# Designing a minibinder for dehydrogenase/reductase SDR family member 6

Target, from Clastoptera arizonana: MVAVGLQGSIVNIASIAAEGMDMLCSYSLSKGAVKAFSRAVGKEMAQYGIRCNSISPGPIETTLLKPVSQDYGTALIANIPMKRFGKPQEVANLIKFLASEESSYINGTCVGIDGGL

Starting binder: GPSPPYLVAYEGDNLVVARRPPEPGGPPLEEIMRQYPNVEDIDSDDALLAAVERVLDRGAEILRRALAQ

Modelled complex:
Amino acid sequence: MVAVGLQGSIVNIASIAAEGMDMLCSYSLSKGAVKAFSRAVGKEMAQYGIRCNSISPGPIETTLLKPVSQDYGTALIANIPMKRFGKPQEVANLIKFLASEESSYINGTCVGIDGGL
Amino acid sequence: GPSPPYLVAYEGDNLVVARRPPEPGGPPLEEIMRQYPNVEDIDSDDALLAAVERVLDRGAEILRRALAQ
Repeated sequence: MVAVGLQGSIVNIASIAAEGMDMLCSYSLSKGAVKAFSRAVGKEMAQYGIRCNSISPGPIETTLLKPVSQDYGTALIANIPMKRFGKPQEVANLIKFLASEESSYINGTCVGIDGGL
Repeated sequence: GPSPPYLVAYEGDNLVVARRPPEPGGPPLEEIMRQYPNVEDIDSDDALLAAVERVLDRGAEILRRALAQ
């Protein structure tokens, strides 16, 4: 019997539109494949100790999003239960968690990080 | 020294991050990542944050241009 341990972790970051951001419907259709890919790879590669998960961010405040958030963001923020955009570091923290041994039984899933949107 | 802890690939607007195991002899993680044309090694958490921010900026740019039409 080969000893089984954590052998690797793959994290796919789906676009902000993947979980039903209605403003970019055509964009969200193309990103559904990333979630399905992670589930398929996670199932197939589990025998090798490789996990594969996806992240679906909501709106994240980056430099390029600031002008859009001033004109459009009031309506978007009103619909976010946490009443703010996410930060890039918050997404990176989730990536590090899913890539680490602390998430060793998490495989083939898609985790939303969207403030409740 | 040891291999960099992360492999990163950019596919369109998506980021793929793979973490190497701390010990060699694991499954074919490298073979999975080879399917992407531009795999890069990332050797720190700060460099990982930078890669994440670039992908998130890409999504923001697409949104901004769509709204400016």

All structures and binding effects here are computed predictions, presumably reasonable guesses but never measured.

## Round 1

Problem: Binder Pro28 rests on target Tyr48, while binder Asp13 and Gly59 have no steady partners. Rate Asp13Phe/Pro28Met/Gly59Tyr as positive, negative or null for predicted affinity.

Solution: Null, most likely. Met28 adds target Ile50, Tyr59 meets target Ile13 and Ser15, and Phe13 grazes target Ala18. Binder Leu29 loses target Ile10, perhaps offsetting these gains. The starting design remains the running best.

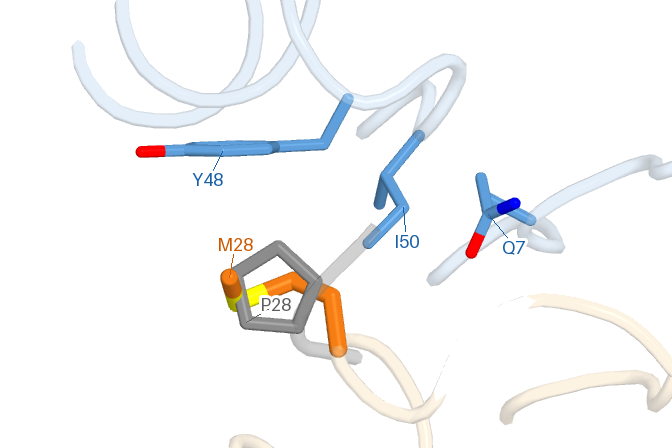
Pro28Met near target Tyr48 and Ile50, with the old side chain gray, the new one orange and target residues blue. Dashes in these pictures mark polar contacts in a single prediction; the text goes by what most predictions agree on, which may be fewer bonds.

## Round 2

Problem: Binder Asp13 is unpartnered, Leu63 brushes target Met23 and Leu65, and Leu67 touches target Tyr72. Where does Asp13Pro/Leu63Trp/Leu67Val stand against the running best in predicted binding?

Solution: Level with it. Trp63 spreads across target residues including Met23, Leu65 and Leu117, Val67 shifts to target Val68, Thr74 and Leu76, and Pro13 meets target Ser15. The broader contact brings no evident benefit, and the changes are dropped.

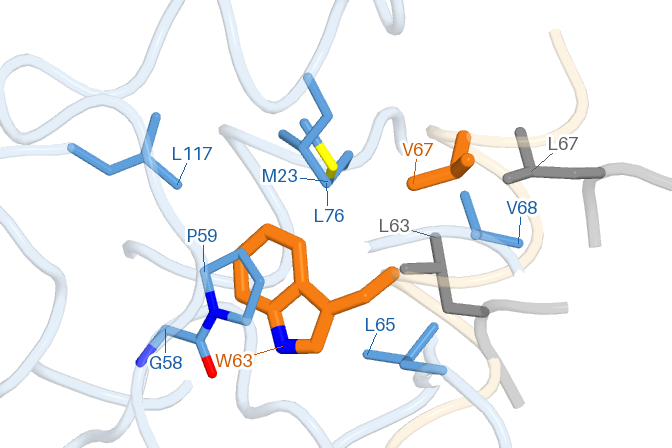
Leu63Trp/Leu67Val with target Met23, Leu65, Val68, Leu76 and Leu117.

## Round 3

Problem: Binder Leu56, in the second helix, lies against target Pro57, Ile60, Pro88 and Val91. Binder Asp13 and Ala66 make no lasting contact. Is Asp13Tyr/Leu56Phe/Ala66Arg worth pursuing?

Solution: Yes, it is predicted to bind better and becomes the running best. Phe56 trades target Pro88 for Ser15, Tyr13 reaches target Ala18, and Arg66 skims target Glu19. The aromatic ring at 56 may fill its nonpolar site more fully, but no change can be credited alone.

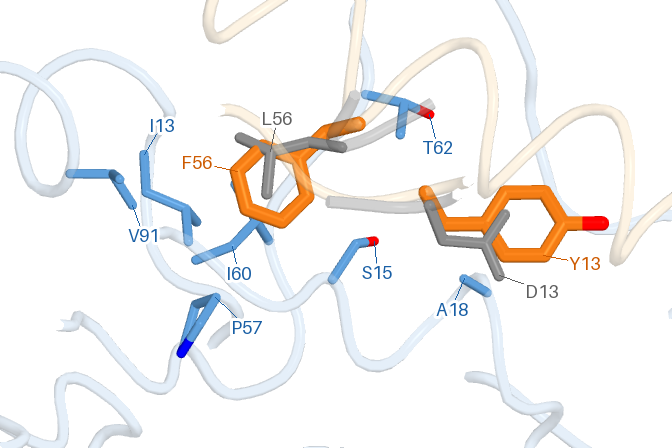
Leu56Phe/Asp13Tyr with target Ser15, Ala18, Pro57, Ile60 and Val91.

## Round 4

Problem: Binder Leu63 now has no steady partner. Is Leu63Tyr positive, negative or null for predicted affinity?

Solution: Null, most likely, so Leu63 stays. Tyr63 finds target Tyr72, while binder Tyr13 leaves target Ala18. As with tryptophan earlier, extra bulk here seems to offer little.

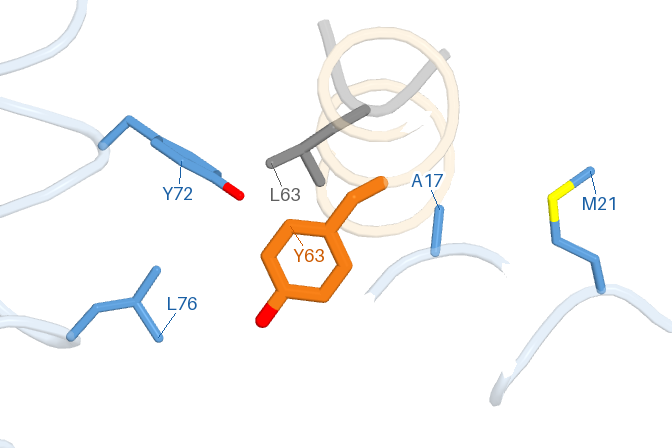
Leu63Tyr with target Ala17, Met21, Tyr72 and Leu76.

## Round 5

Problem: Binder Ala60 sits against target loop residues Thr62 and Leu65. How does Ala60Ser compare with the running best?

Solution: It is level in predicted binding and is not kept. Ser60 retains both neighbors and hydrogen-bonds to target Thr62. That bond may only repay the cost of taking the hydroxyl out of water.

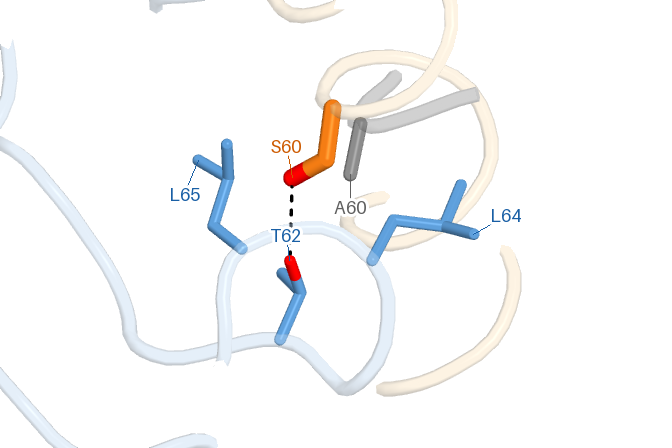
Ala60Ser with target Thr62, Leu64 and Leu65.

## Round 6

Problem: Binder Leu15 meets target Ile13 through both backbone and side chain. Binder Tyr36 grazes target Phe37, and Leu49 touches target Pro88 and Gln89. Is Leu15Pro/Tyr36Phe/Leu49Met worth pursuing?

Solution: No, it is expected to bind worse. Pro15 and Met49 keep their partners, but Phe36 has none, and binder Leu48 and Val52 lose target Ile95 and Pro88, respectively. Proline may strain the binder's strand, though its effect is not isolated.

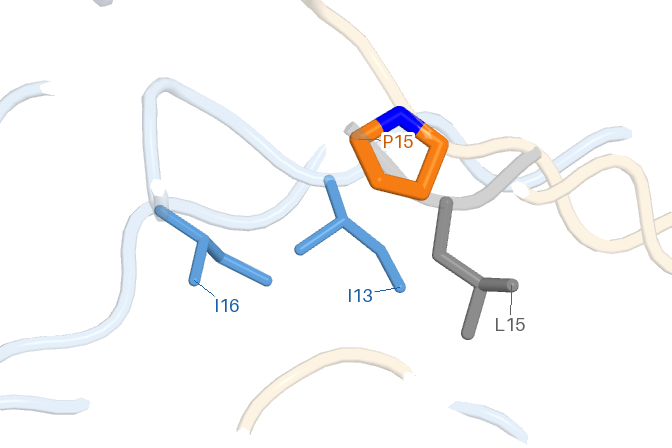
Leu15Pro with target Ile13 and Ile16.

## Round 7

Problem: Binder Leu15 covers target Ile13, and Pro28 touches target Tyr48. Binder Asp57 hydrogen-bonds to the backbone of target Thr63 and contacts target Leu64. Rate Leu15Asp/Pro28Leu/Asp57Ser for predicted affinity.

Solution: Negative, most likely, and the running best stands. Asp15 keeps the backbone pairing but stops covering target Ile13, and Ser57 loses the hydrogen bond. Leu28 adds target Met45 and Ile50. A charge beside the nonpolar isoleucine is one plausible cost.

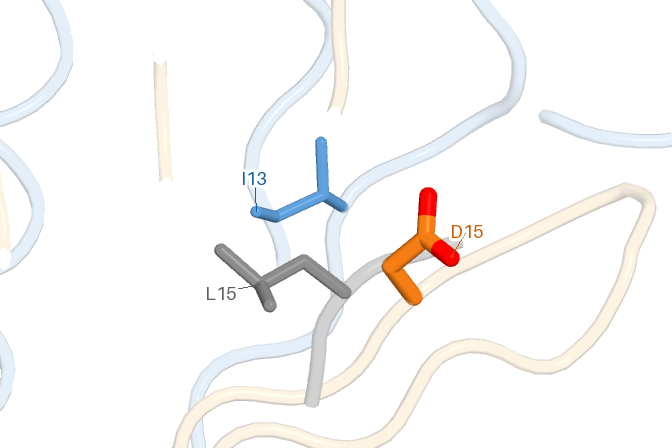
Leu15Asp beside target Ile13.

## Round 8

Problem: Binder Val16, within the pairing strand, only brushes target Ile10, Val11 and Asn12. Where does Val16Pro stand against the running best?

Solution: Behind it in predicted binding, so valine stays. Pro16 still grazes target Val11 and Asn12, while binder Tyr13 and Ala60 lose target Ala18 and Thr62, respectively. Proline lacks a backbone NH and restricts the chain, so it probably distorts the strand that positions its neighbors.

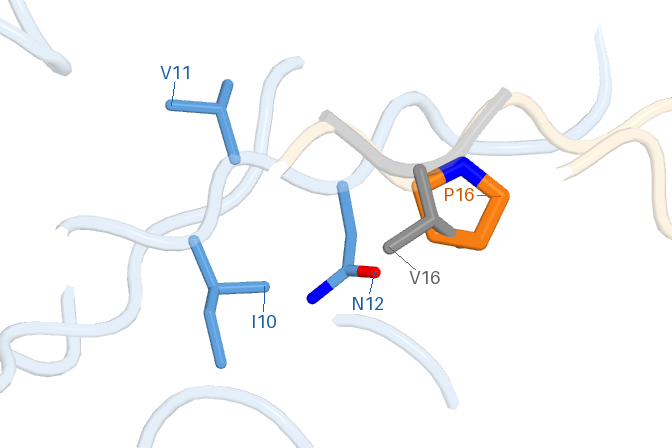
Val16Pro with target Ile10, Val11 and Asn12.

## Round 9

Problem: Binder Leu48, in the second helix, leans on target helix residues Ile95 and Lys96. Is Leu48Trp worth pursuing?

Solution: No, it is predicted to bind far worse. Trp48 touches the same residues, but the binder shifts on the target, and its Tyr13 and Phe56 lose target Ala18 and Ser15, respectively. The large ring probably cannot fit without displacing the helix.

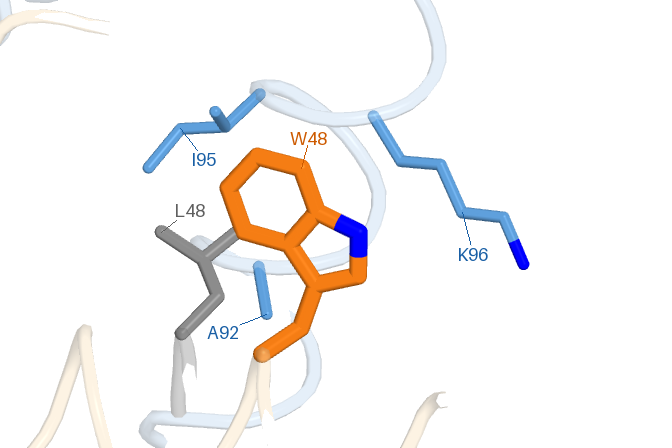
Leu48Trp with target Ala92, Ile95 and Lys96.

## Round 10

Problem: Binder Tyr13 touches target Ala18, Ile32 sits on target Ile10 and Met45, and Leu49 meets target Pro88 and Gln89. Rate Tyr13Asn/Ile32Asp/Leu49Ala for predicted affinity.

Solution: Negative, most likely, and all are discarded. Asn13 only skims target Ile13 and Ser15, Asp32 leaves its nonpolar partners for target Met1, and Ala49 loses target Pro88. Each gives up nonpolar contact, which may explain the combined result.

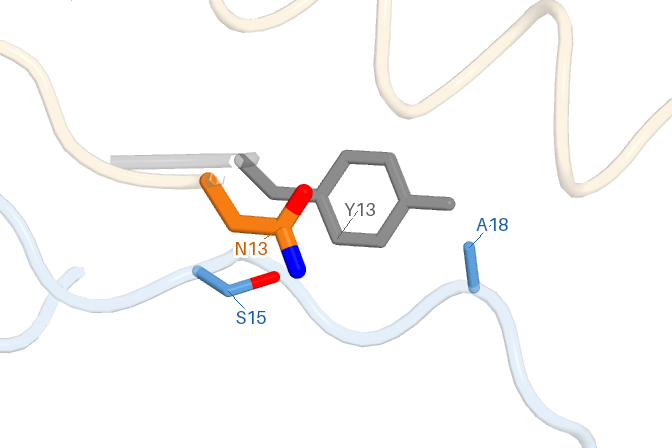
Tyr13Asn with target Ser15 and Ala18.

## Round 11

Problem: Binder Pro28, in the first helix, rests on target Tyr48. How does Pro28Glu compare with the running best?

Solution: It is ahead in predicted binding and becomes the running best. Glu28 adds target Met45, binder Leu29 reaches target Ile50, and binder Asn14 hydrogen-bonds to the backbone of target Ser15. The helix may settle better, but the cause is uncertain: methionine and leucine also added contacts here, in combinations that brought no gain.

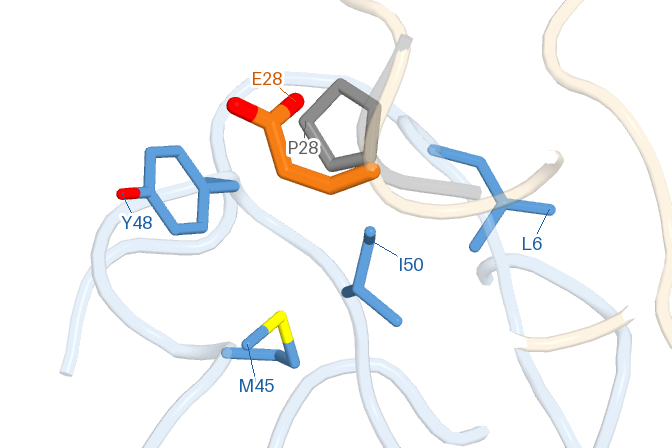
Pro28Glu with target Leu6, Met45, Tyr48 and Ile50.

## Round 12

Problem: Binder Leu48 now lies against target Lys96. Is Leu48Asn worth pursuing?

Solution: No, predicted binding is far worse. Asn48 leaves target Lys96 and hydrogen-bonds to the backbone of target Ala92, apparently a poor exchange. Taken with tryptophan, this suggests the site needs both leucine's moderate size and its nonpolar surface.

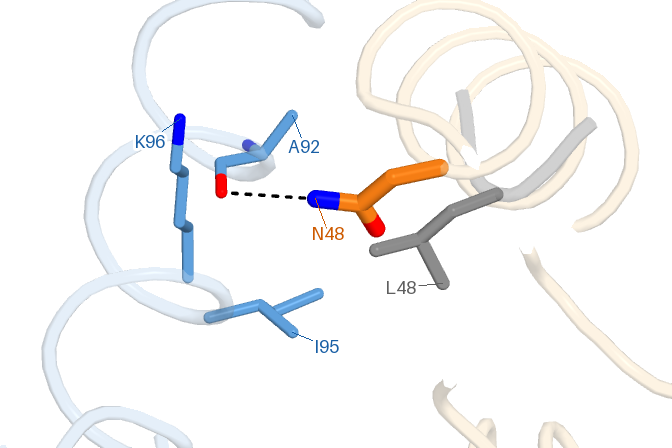
Leu48Asn with target Ala92, Ile95 and Lys96.

## Round 13

Problem: Binder Arg19 pairs with the backbone of target Ser9 and touches target Ala99. Binder Glu53 meets target Pro88, and Phe56 nestles among target Pro57, Ile60 and Val91. Rate Arg19Lys/Glu53Met/Phe56Lys for predicted affinity.

Solution: Strongly negative, most likely, so none is kept. Lys19 and Met53 preserve their contacts. Lys56 abandons target Pro57 and Val91 and hydrogen-bonds to the backbones of target Ile16 and Ile60. Vacating that nonpolar patch is the likeliest cause, though it is not tested alone.

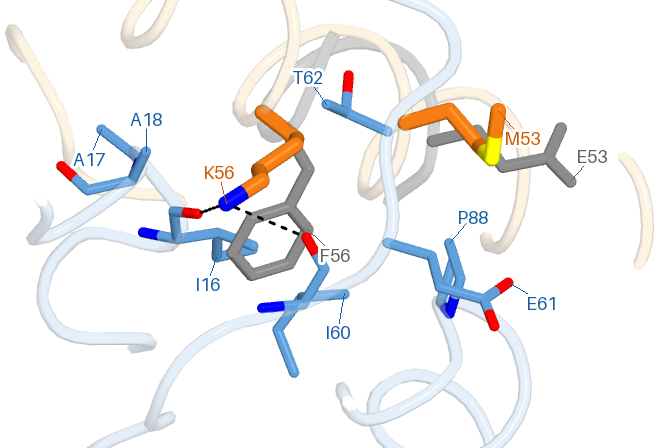
Phe56Lys/Glu53Met with target Ile16, Ile60, Thr62 and Pro88.

## Round 14

Problem: Binder Arg19 pairs with target Ser9 and rests on target Ala99. Where does Arg19Ala stand against the running best?

Solution: Level in predicted binding, so arginine stays. Ala19 keeps both interactions, suggesting that this position works mainly through its backbone.

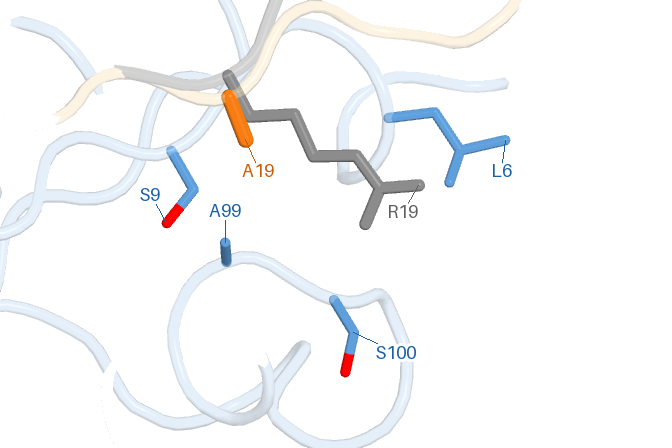
Arg19Ala with target Leu6, Ser9, Ala99 and Ser100.

## Round 15

Problem: Binder Val55, in the second helix, makes no steady contact with the target. Is Val55Phe worth pursuing?

Solution: Yes, it is predicted to bind better and becomes the running best. Phe55 reaches target Ile13 and Ser15. Its ring probably bridges a gap that valine cannot span, bringing the helix onto the segment already held by the binder's strand.

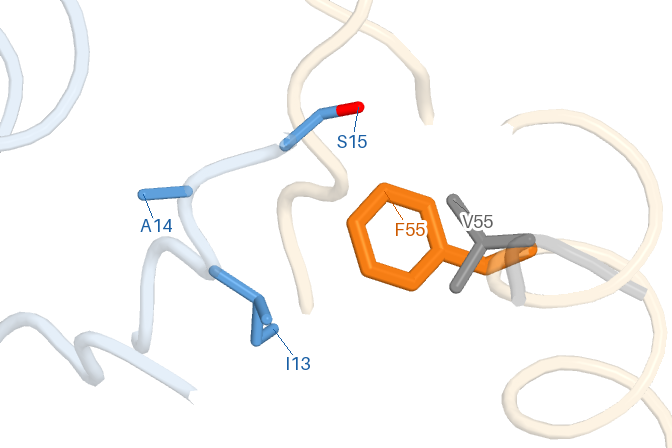
Val55Phe with target Ile13, Ala14 and Ser15.

## Round 16

Problem: Binder Phe55 covers target Ile13 and Ser15, Asp57 hydrogen-bonds to target Thr63, and Ala60 touches target Thr62 and Leu65. Rate Phe55Leu/Asp57Asn/Ala60Pro for predicted affinity.

Solution: Negative, most likely, and the changes are dropped. Leu55 and Pro60 keep their partners, while Asn57 gives up target Thr63 for contact with Leu64. Lost hydrogen bonds, a smaller side chain at 55 and proline within a helix could all contribute.

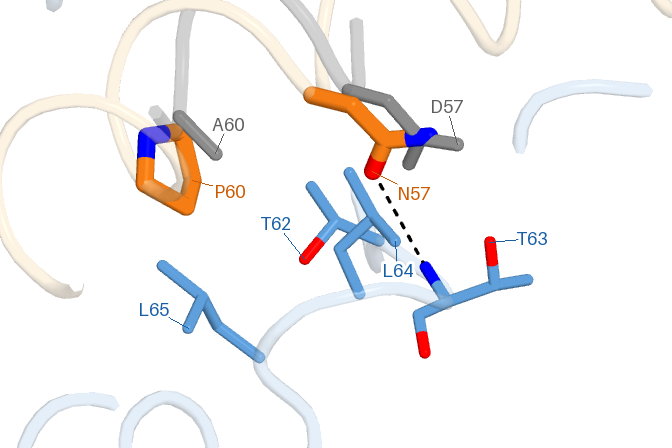
Asp57Asn/Ala60Pro with target Thr62, Thr63, Leu64 and Leu65.

## Round 17

Problem: Binder Glu23, in a loop, just grazes target Val2. How does Glu23Gln compare with the running best?

Solution: It is level in predicted binding and is not adopted. Gln23 has no steady partner, so the charge at this peripheral position seems unimportant.

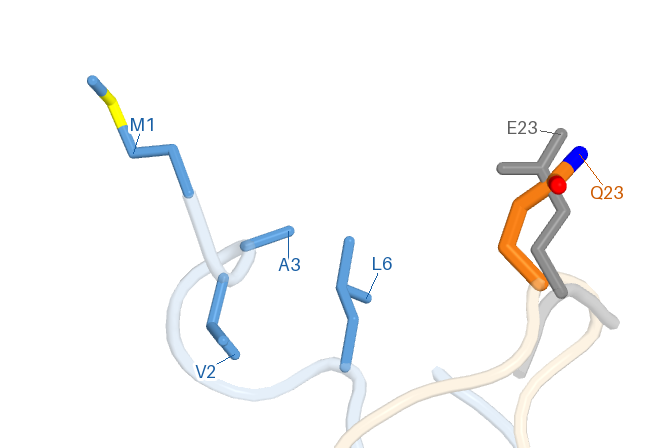
Glu23Gln with target Met1, Val2, Ala3 and Leu6.

## Round 18

Problem: Binder Pro21, just past the pairing strand, touches target Gln7. Is Pro21His worth pursuing?

Solution: Not for binding, which is predicted to be about unchanged. His21 adds target Leu6 and Gly8 and a backbone hydrogen bond with target Gln7. The new contacts do not explain the flat result, and proline stays.

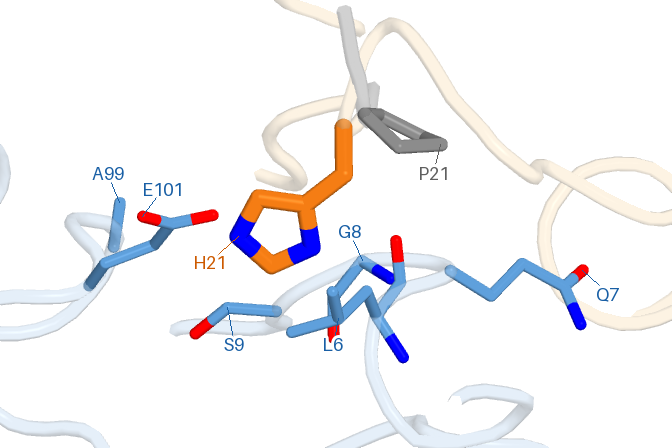
Pro21His with target Leu6, Gln7, Gly8 and Ser9.

## Round 19

Problem: Binder Glu28 lies against target Met45 and Tyr48. Rate Glu28Ile for predicted affinity.

Solution: Null, most likely, so glutamate stays. Ile28 keeps target Tyr48 and swaps Met45 for Ile50. The earlier gain therefore seems to require neither a negative charge nor contact with target Met45.

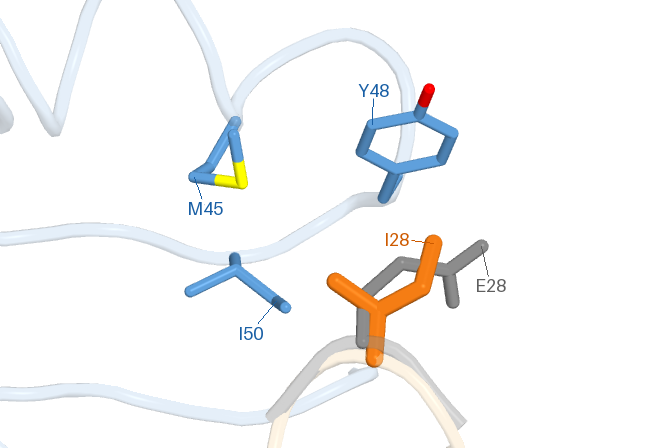
Glu28Ile with target Met45, Tyr48 and Ile50.

## The best design

The overall best comes from round 15 and carries Asp13Tyr/Pro28Glu/Val55Phe/Leu56Phe/Ala66Arg. It is predicted to bind far better than the starting design, and its modelled interface is confident.

Final binder: GPSPPYLVAYEGYNLVVARRPPEPGGPELEEIMRQYPNVEDIDSDDALLAAVERFFDRGAEILRRRLAQ

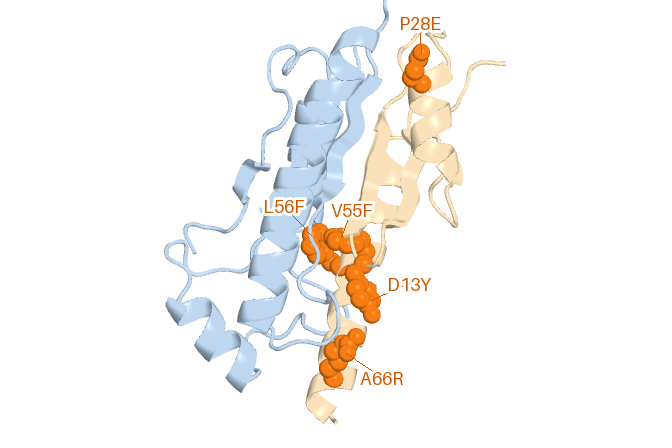
The final complex, with the target pale blue, the binder pale orange and side chains that differ from the start as orange spheres.

## What this target wants

The predictions favor a binder strand whose positions 15, 17 and 19 pair with the backbones of target Ile13, Val11 and Ser9. Nonpolar side chains suit 15 and 17, while 19 tolerates alanine.

Along the binder's second helix, they favor leucine at 48, nonpolar residues at 49 and 52, phenylalanine at 55 against target Ile13, and phenylalanine at 56 against target Pro57, Ile60 and Val91. The best design also keeps polar links from binder Asp45 to target Lys96 and from binder Asp57 to target Thr63. In the first helix, binder Leu29 and Ile32 cover target Ile10, and glutamate or isoleucine serves at 28.

The predictions argue against proline in the pairing strand and a bulky or polar residue at 48. Less certainly, since these changes come in combinations, they disfavor charges at 15, 32 and 56. Extra contacts at 21, 60 and 63 bring no predicted gain.